The target was a ParE-like toxin domain-containing protein: MIKVQLSNDNVLRVHYKAPQRIITKAVQLANEFINGSLLPRKLSNGKLRVIDVDTNNRIVIESTGKINLYEHQQYNKKIKLISR

The starting nanobody, numbered sequentially along the chain, was: QVQLVESGGGLVQAGGSLRLSCAASGFTLSTSNVGWYRQAPGKQRELVAAILSNGIKVYADFVKGRFTISRGNAKNTVYLQMNSLSVEDTAVYYCATWTEIGADAEDVDYWGQGTQVTVSS

Predicted starting complex, target first:
């Protein structure tokens, strides 16, 4: 896992070996969320918020405020665990 | 010829600080991904911190906010400010450059010679 610097002392937590183009897009989208110009979609009961980077890559925002980048298979496993 | 030359390593007590420098020649750092790897005895080289060509800063999880990577005002220098050092930070620190992001040393195009950092308790 690596940590990528975002705006306002925030951190993107990257959980797989992501290509640079995906990290660049994820940073852009996460910063838009931080500055309020992007609204994430909410998952069931509001515990998680999600931003789609593309078909295979997802930003997951935890209730604690932690911002995570997952590959699609990791995302599916993570969502199953949290929703329980 | 591409050269990366590290400096600023040495012996420091636990809790102390060091600032590593990397000077490049033979190419322009500002258009490359550049960063720091480290290698402790018997371990593989691991990413510590990087600045991507687009200015994005990346840190390994074990850094935990203690280190800061930056570019120098001069175009071809990169720094690693290391604070709150512990014995686990003892390693040879390498400056590196590459064209694609990766956590693996296999993705590095050029390595420096390395500078020893030793943290005593």
């Amino acid at each position: 896992m690596i940590k990528v610097q975002l705006s306002n002392d925030n951190v993107l937590r990257v959980h797989y070996k992501a290509p640079q183009r995906i990290i660049t897009k994820a940073v852009q989208l996460a910063n838009e969320f931080i500055n309020g110009s992007l609204l994430p979609r909410k998952l069931s009961n509001g515990k998680l918020r999600v931003i789609d980077v593309d078909t295979n890559n997802r930003i997951v925002i935890e209730s604690t405020g932690k911002i995570n980048l997952y590959e699609h298979q990791q995302y599916n496993k993570k969502i199953k665990l949290i929703s329980r | 010829q591409v050269q990366l030359v590290e400096s600023g390593g040495g012996l420091v007590q636990a809790g102390g600080s060091l600032r590593l420098s990397c000077a490049a020649s033979g190419f322009t750092l500002s258009t490359s991904n550049v960063g720091w790897y480290r290698q402790a005895p018997g371990k593989q080289r691991e990413l510590v911190a990087a600045i991507l060509s687009n200015g994005i800063k990346v840190y390994a999880d074990f850094v935990k906010g203690r280190f800061t990577i930056s570019r120098g005002n001069a175009k071809n220098t990169v720094y690693l400010q290391m604070n709150s050092l512990s014995v686990e930070d003892t390693a040879v620190y390498y400056c590196a450059t590459w064209t694609e992001i990766g956590a693996d040393a296999e993705d590095v195009d050029y390595w420096g010679q390395g500078t020893q950092v030793t943290v005593s308790s």

All structures and binding outcomes here were predicted computationally, and none was measured.

## Variant 1

The binder received N54→F, I56→W and I101→T. In CDR2, N54 had hydrogen-bonded to target T24 and I56 had rested against target T24 and V27, while I101 in CDR3 had touched target P19, Q20 and I23. Once these were in the sequence, predicted affinity was far lower than for the starting design, the initial reference. No reliable pose emerged. The two aromatics may have crowded the target helix, although no substitution was isolated.

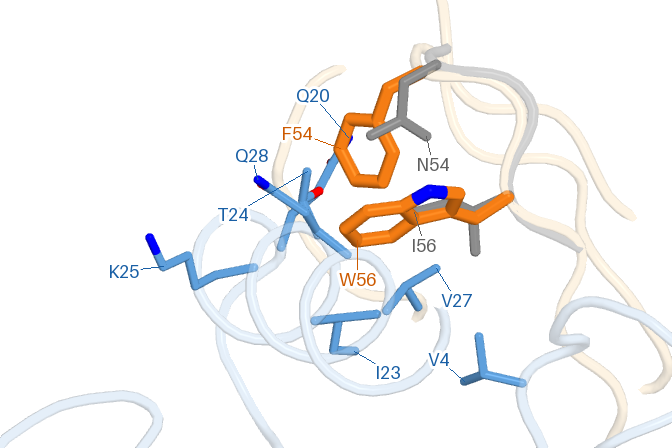
I56→W and N54→F overlaid on the reference pose near target T24 and V27, with old side chains gray, new ones orange and target residues blue. The close-ups each come from a single predicted structure, whose polar contacts are dashed; the description keeps to bonds found in a majority of the models.

## Variant 2

K57→Y replaced a CDR2 lysine that lay against target Q5 and shared a backbone hydrogen bond with it. The variant was predicted to engage the target far less strongly than the reference. It could not be placed with confidence, so contacts offered no explanation.

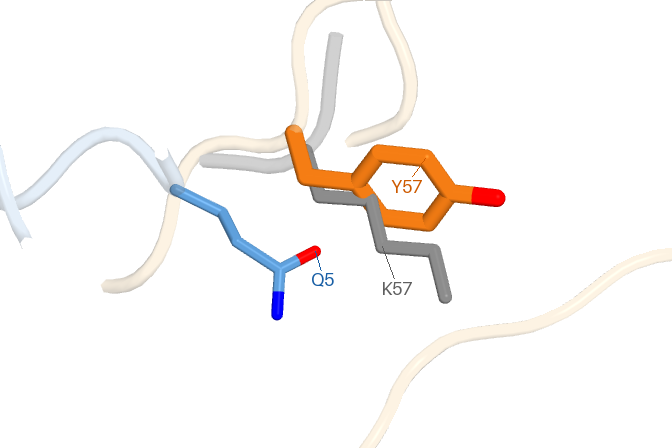
K57→Y overlaid on the reference pose beside target Q5.

## Variant 3

W98→L shrank a CDR3 residue that had no stable target contact. With it introduced, the prediction was much tighter binding, and this became the reference. L98 made no stable contact either, but binder E100 gained a hydrogen bond to the target Q20 backbone, while binder I101 stopped touching that residue. The effect was probably indirect, with the smaller side chain letting CDR3 settle differently.

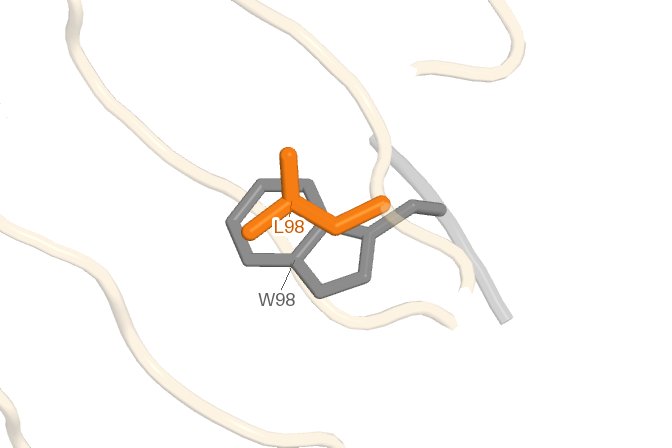
W98→L, with no target residue near enough to draw.

## Variant 4

Next came K57→L, I101→K and A103→V. K57 had paired with target Q5, I101 had leaned on target I23, and A103 had no steady partner. This set was flagged as probably much tighter in binding and was carried forward as the reference.

L57 kept both contacts with target Q5, and V103 grazed target I2 and Q20. The backbones of binder T99, K101 and G102 now all hydrogen-bonded to target Q20, replacing the bond from binder E100. At target K17, binder D104 gained packing and binder D107 lost its salt bridge. A better-seated CDR3 was a plausible cause, but no single substitution could be credited.

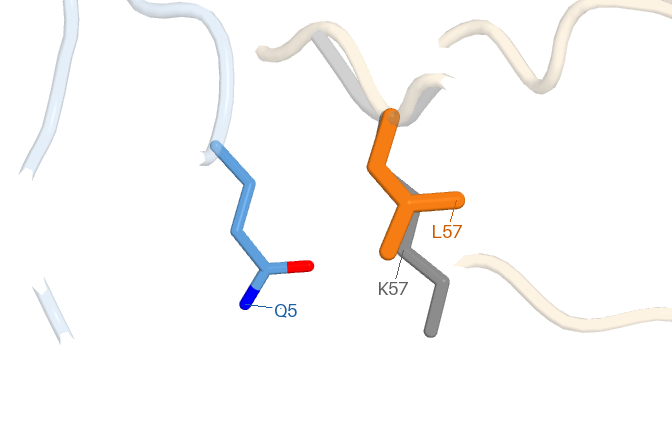
K57→L beside target Q5.

## Variant 5

L52→Q, I56→V and Y59→F all fell in CDR2. L52 had covered target Q20, I56 had covered target T24 and V27, and Y59 had paired with the target K3 backbone. With these in place, computed affinity was far lower. There was no dependable pose, perhaps because positions 52 and 56 offered the helix less hydrophobic surface.

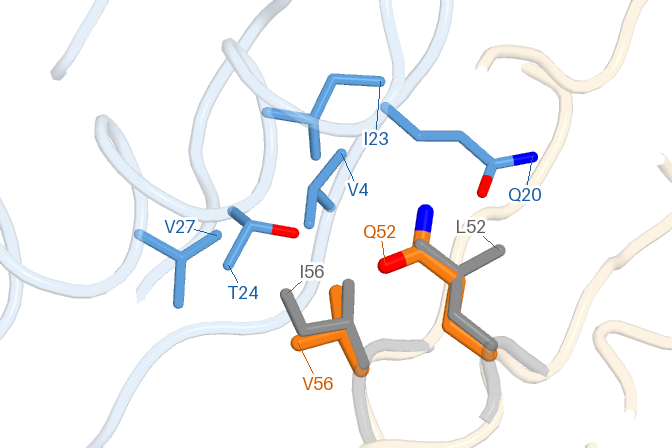
I56→V and L52→Q overlaid on the reference pose near target Q20, T24 and V27.

## Variant 6

This variant combined N54→L, E100→H and K101→F. N54 had bonded to target T24, while E100 had brushed target Q20 and K101 had bonded to its backbone. Modelled engagement was far weaker than the reference's. H100 still brushed target Q20 and F101 still bonded to it, but L54 hardly reached target T24. Leucine's side chain cannot hydrogen-bond, which may explain part of the loss.

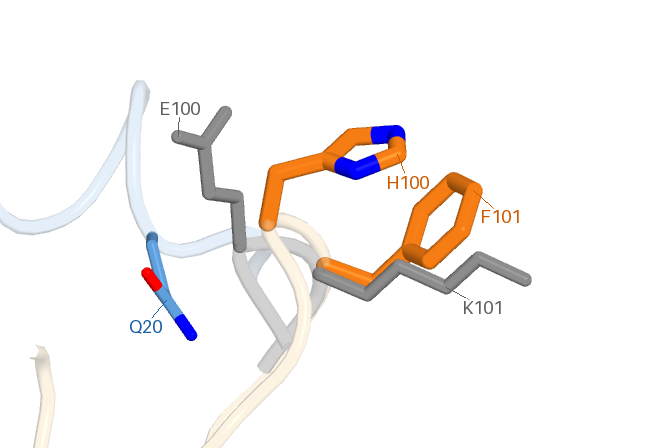
K101→F and E100→H near target Q20.

## Variant 7

G102→L added a side chain where the binder backbone had bonded to target Q20. Introducing it gave much looser predicted binding. L102 reached target I23, but all three bonds from binder positions 99, 101 and 102 to target Q20 vanished. Glycine probably allowed a loop shape that leucine could not.

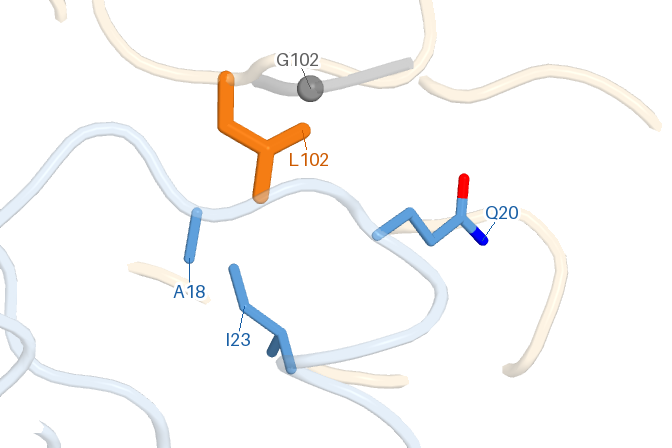
G102→L near target A18, Q20 and I23.

## Variant 8

D104→E lengthened an acidic CDR3 residue lying against target K17. It was flagged as probably indistinguishable from the reference and was not kept. E104 made the same contact, suggesting room for an extra methylene.

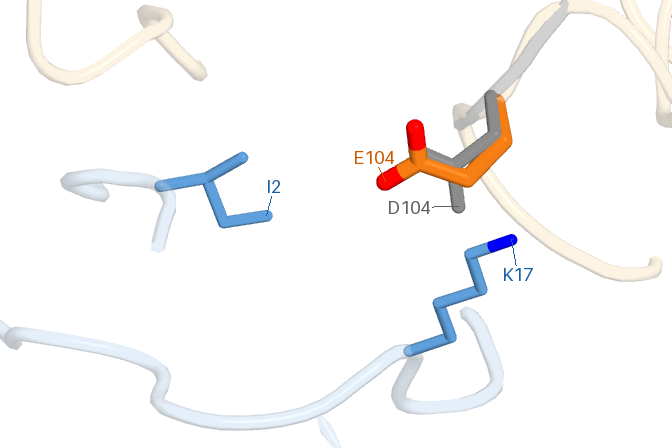
D104→E near target I2 and K17.

## Variant 9

L52→Y, I56→E and T99→L altered two residues contacting target Q20 and, at position 56, the cover over target T24 and V27. Once they were in, expected affinity dropped sharply. No trustworthy pose resulted. A charge beside the nonpolar target V27 was one possible cost.

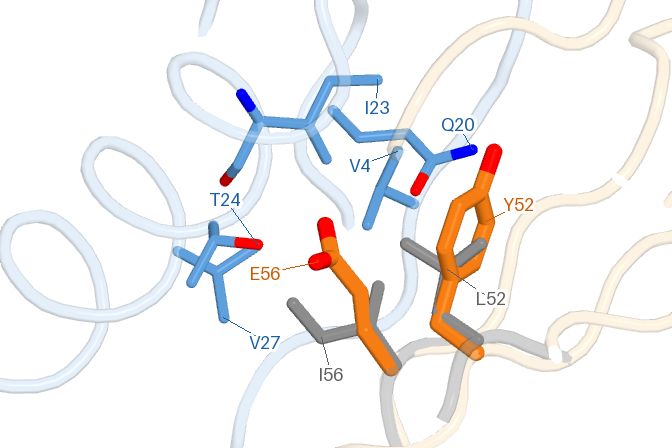
I56→E and L52→Y overlaid on the reference pose near target Q20, T24 and V27.

## Variant 10

N33→H changed the CDR1 residue that hydrogen-bonded to target Q20. The variant was modelled as engaging about as strongly as the reference, which stayed. Histidine, also a hydrogen-bonding side chain, preserved the bond and added packing there without evident benefit.

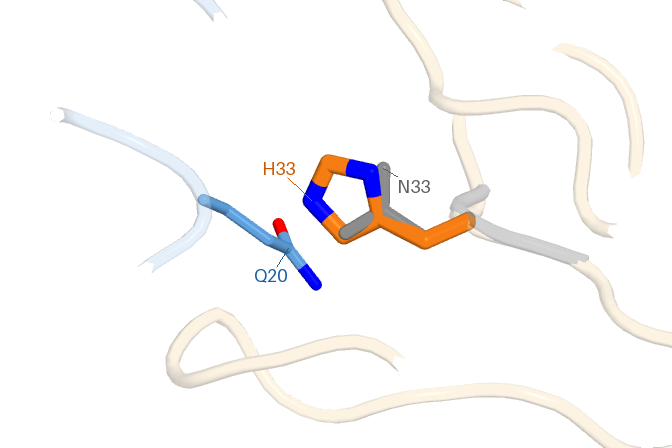
N33→H beside target Q20.

## Variant 11

K101→L replaced the lysine whose backbone paired with that of target Q20. What followed was much looser predicted binding. L101 lost the bond and only skimmed target K17 through Q20. Although the bond belonged to the backbone, the side chain apparently influenced where that backbone sat.

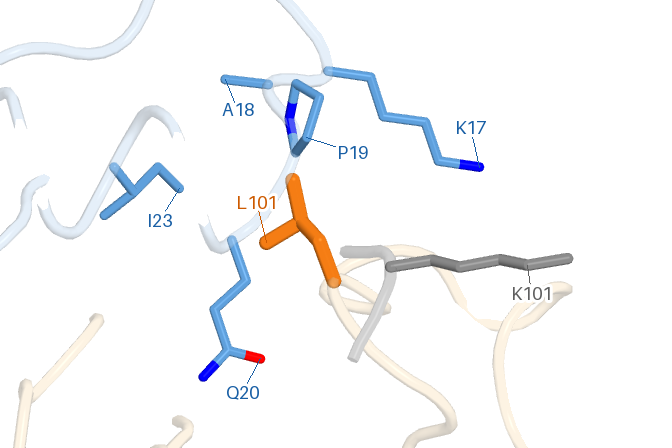
K101→L near target K17, A18, P19 and Q20.

## Variant 12

L57→Y, L98→K and T99→Y came together. L57 had paired with target Q5, while L98 had grazed target Q20 and T99 had bonded to it. The prediction flagged this as probably far looser than the reference. Y57 kept its contacts, but K98 and Y99 had no stable ones. Target Q20 gained a bond from binder S53 and lost the one from binder G102, suggesting a disturbed CDR3.

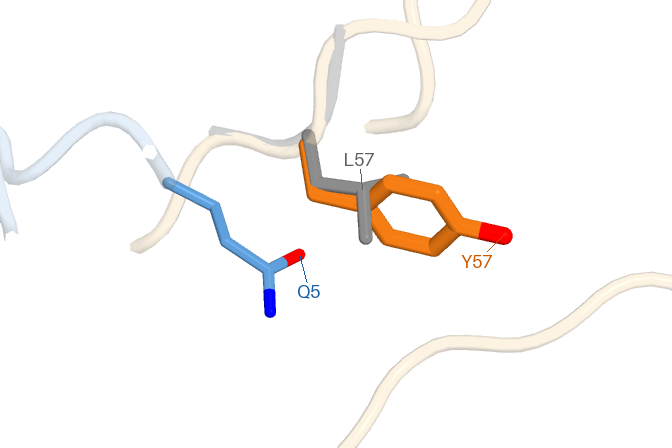
L57→Y beside target Q5.

## Variant 13

L52→Y, E100→F and D104→W put aromatics at two positions touching target Q20 and one touching target K17. With all three present, predicted affinity was much lower. Y52 extended onto target I23, and W104 onto target I2 and A18, yet binder T99 and G102 lost their bonds to target Q20. Extra packing seemingly could not replace them.

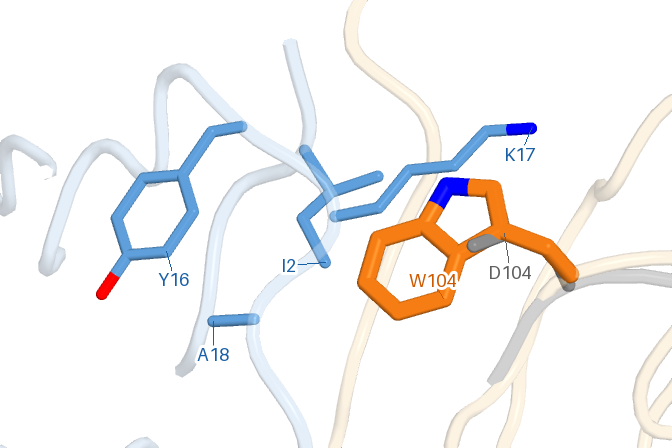
D104→W near target I2, K17 and A18.

## Variant 14

Y59→F removed the hydroxyl from a residue paired with the target K3 backbone. Computed engagement roughly matched the reference, so Y59 stayed. F59 kept the backbone bond, which presumably had no need of the hydroxyl.

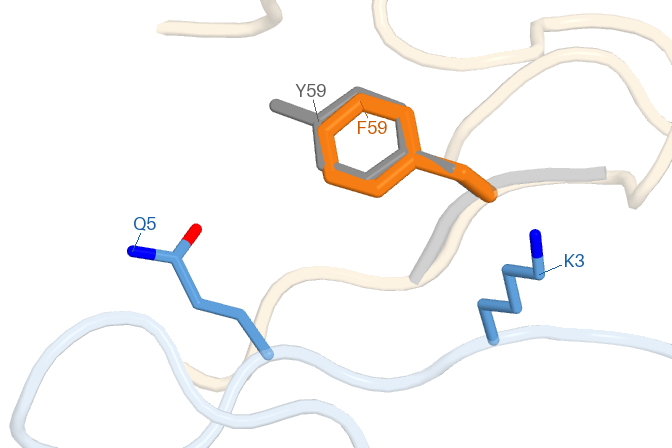
Y59→F near target K3 and Q5.

## Variant 15

E100→N, K101→N and G102→L rewrote a stretch that had made one light contact and two backbone bonds with target Q20. Introducing them gave far looser predicted binding. The pose was unresolved, though losing glycine was a likely contributor, given variant 7.

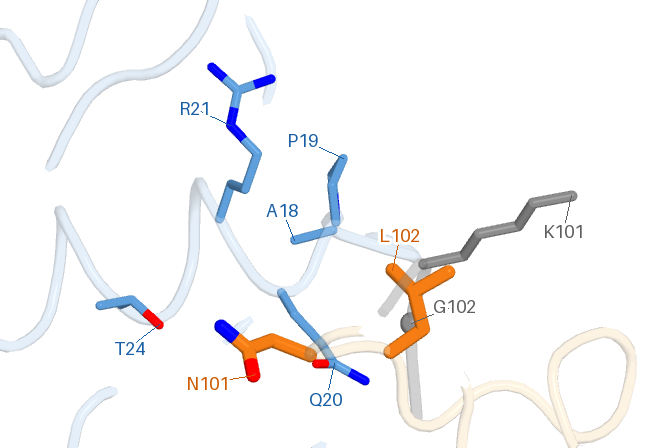
K101→N and G102→L overlaid on the reference pose near target P19, Q20 and R21.

## Variant 16

L57→T, L98→I and K101→Y changed the partner of target Q5 and two residues at target Q20, one grazing and one bonded. The set was flagged as probably much weaker in binding. T57 and Y101 kept their backbone bonds and I98 its light touch, but T57 no longer lay against target Q5. Target K17 traded packing with binder D104 for a salt bridge with binder D107. Reduced packing may have contributed.

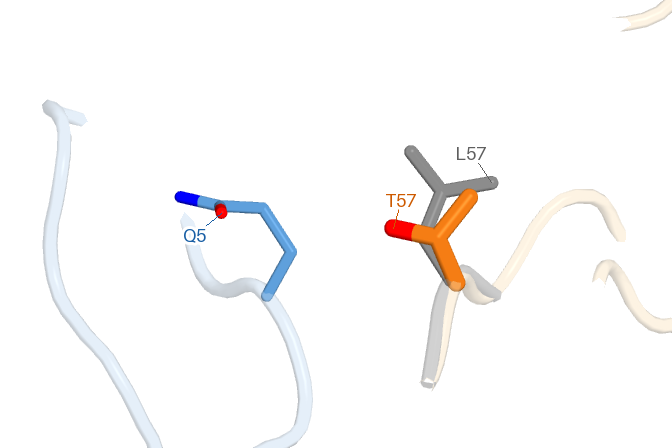
L57→T beside target Q5.

## Variant 17

N33→S, L57→R and E106→D involved, respectively, a hydrogen bond to target Q20, the pairing with target Q5 and a salt bridge to target K17. With these in the sequence, predicted affinity was essentially unchanged, and the reference stood. S33 and R57 preserved their contacts, arginine's long stem perhaps standing in for leucine. D106 lost the salt bridge, which appeared dispensable here.

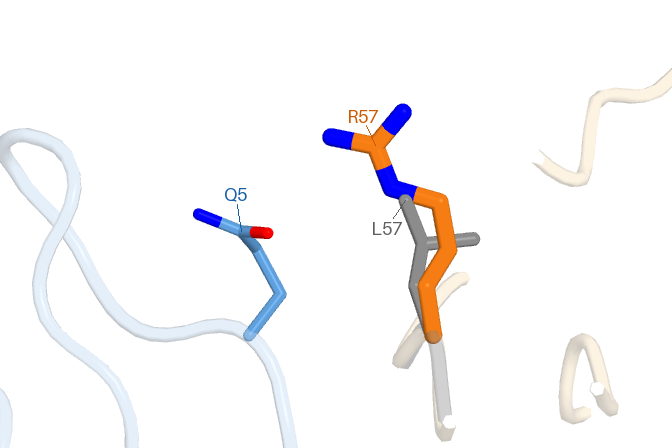
L57→R beside target Q5.

## Variant 18

The substitutions were V58→L, E100→Q and E106→I. V58 had nestled against target I2 and V4, E100 had brushed target Q20, and E106 had bridged to target K17. The variant was predicted to engage less strongly than the reference. L58 and Q100 kept their contacts, and binder D104 took over the salt bridge as I106 only grazed target K17. The contacts did not clearly explain the decline.

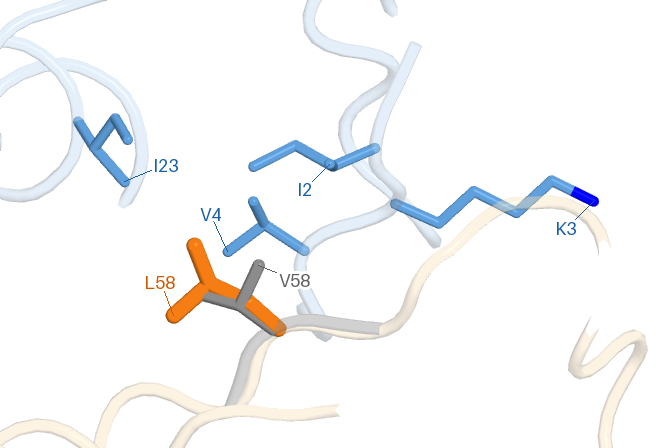
V58→L near target I2, V4 and I23.

## Variant 19

Y59→Q removed the ring from the residue paired with target K3. Predicted binding held steady, and the reference was retained. Q59 made the same backbone bond, again suggesting that the side chain mattered little.

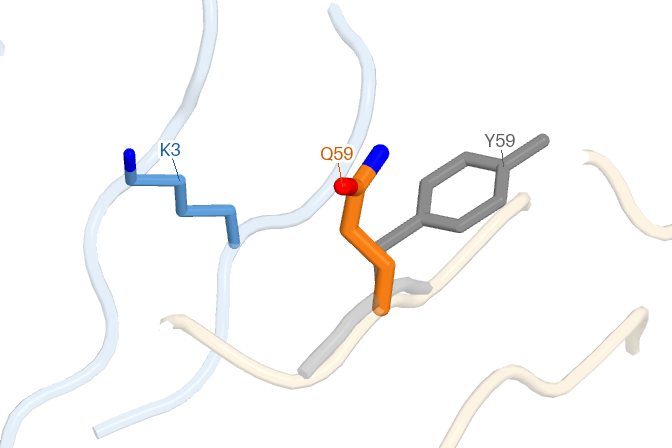
Y59→Q beside target K3.

## The resulting design

Variant 4 ranked best overall, carrying K57→L, W98→L, I101→K and A103→V. It had a confidently modelled interface and was predicted to bind far better than the start.

Its sequence was: QVQLVESGGGLVQAGGSLRLSCAASGFTLSTSNVGWYRQAPGKQRELVAAILSNGILVYADFVKGRFTISRGNAKNTVYLQMNSLSVEDTAVYYCATLTEKGVDAEDVDYWGQGTQVTVSS

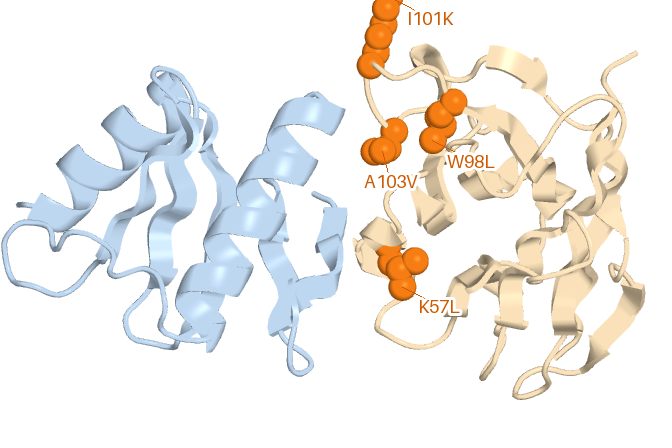
The final complex, with the target pale blue, the binder pale orange and side chains differing from the start as orange spheres.

## What the predictions favored

The predictions favored a binder that held both the target's N-terminal strand and its helix. Along the strand, binder positions 57 and 59 paired through their backbones, supported by V58 and by framework D61, which bridged to target K3. Position 59 accepted tyrosine, phenylalanine or glutamine. Position 57 suited leucine or, in one combination, arginine, while both variants with tyrosine there fared poorly. Against the helix, the preferred binder residues were aliphatic L52 and I56 and hydrogen-bonding N54, though these were changed only in combinations. Asparagine, histidine or serine served at binder position 33.

In CDR3, the predictions favored leucine over tryptophan at 98, and T99, K101 and G102 presenting their backbones to target Q20, with an acidic residue at binder position 104 beside target K17. The clearest things to avoid were leucine at binder position 101 or 102 and bulky substitutions that gained packing at the expense of those backbone bonds.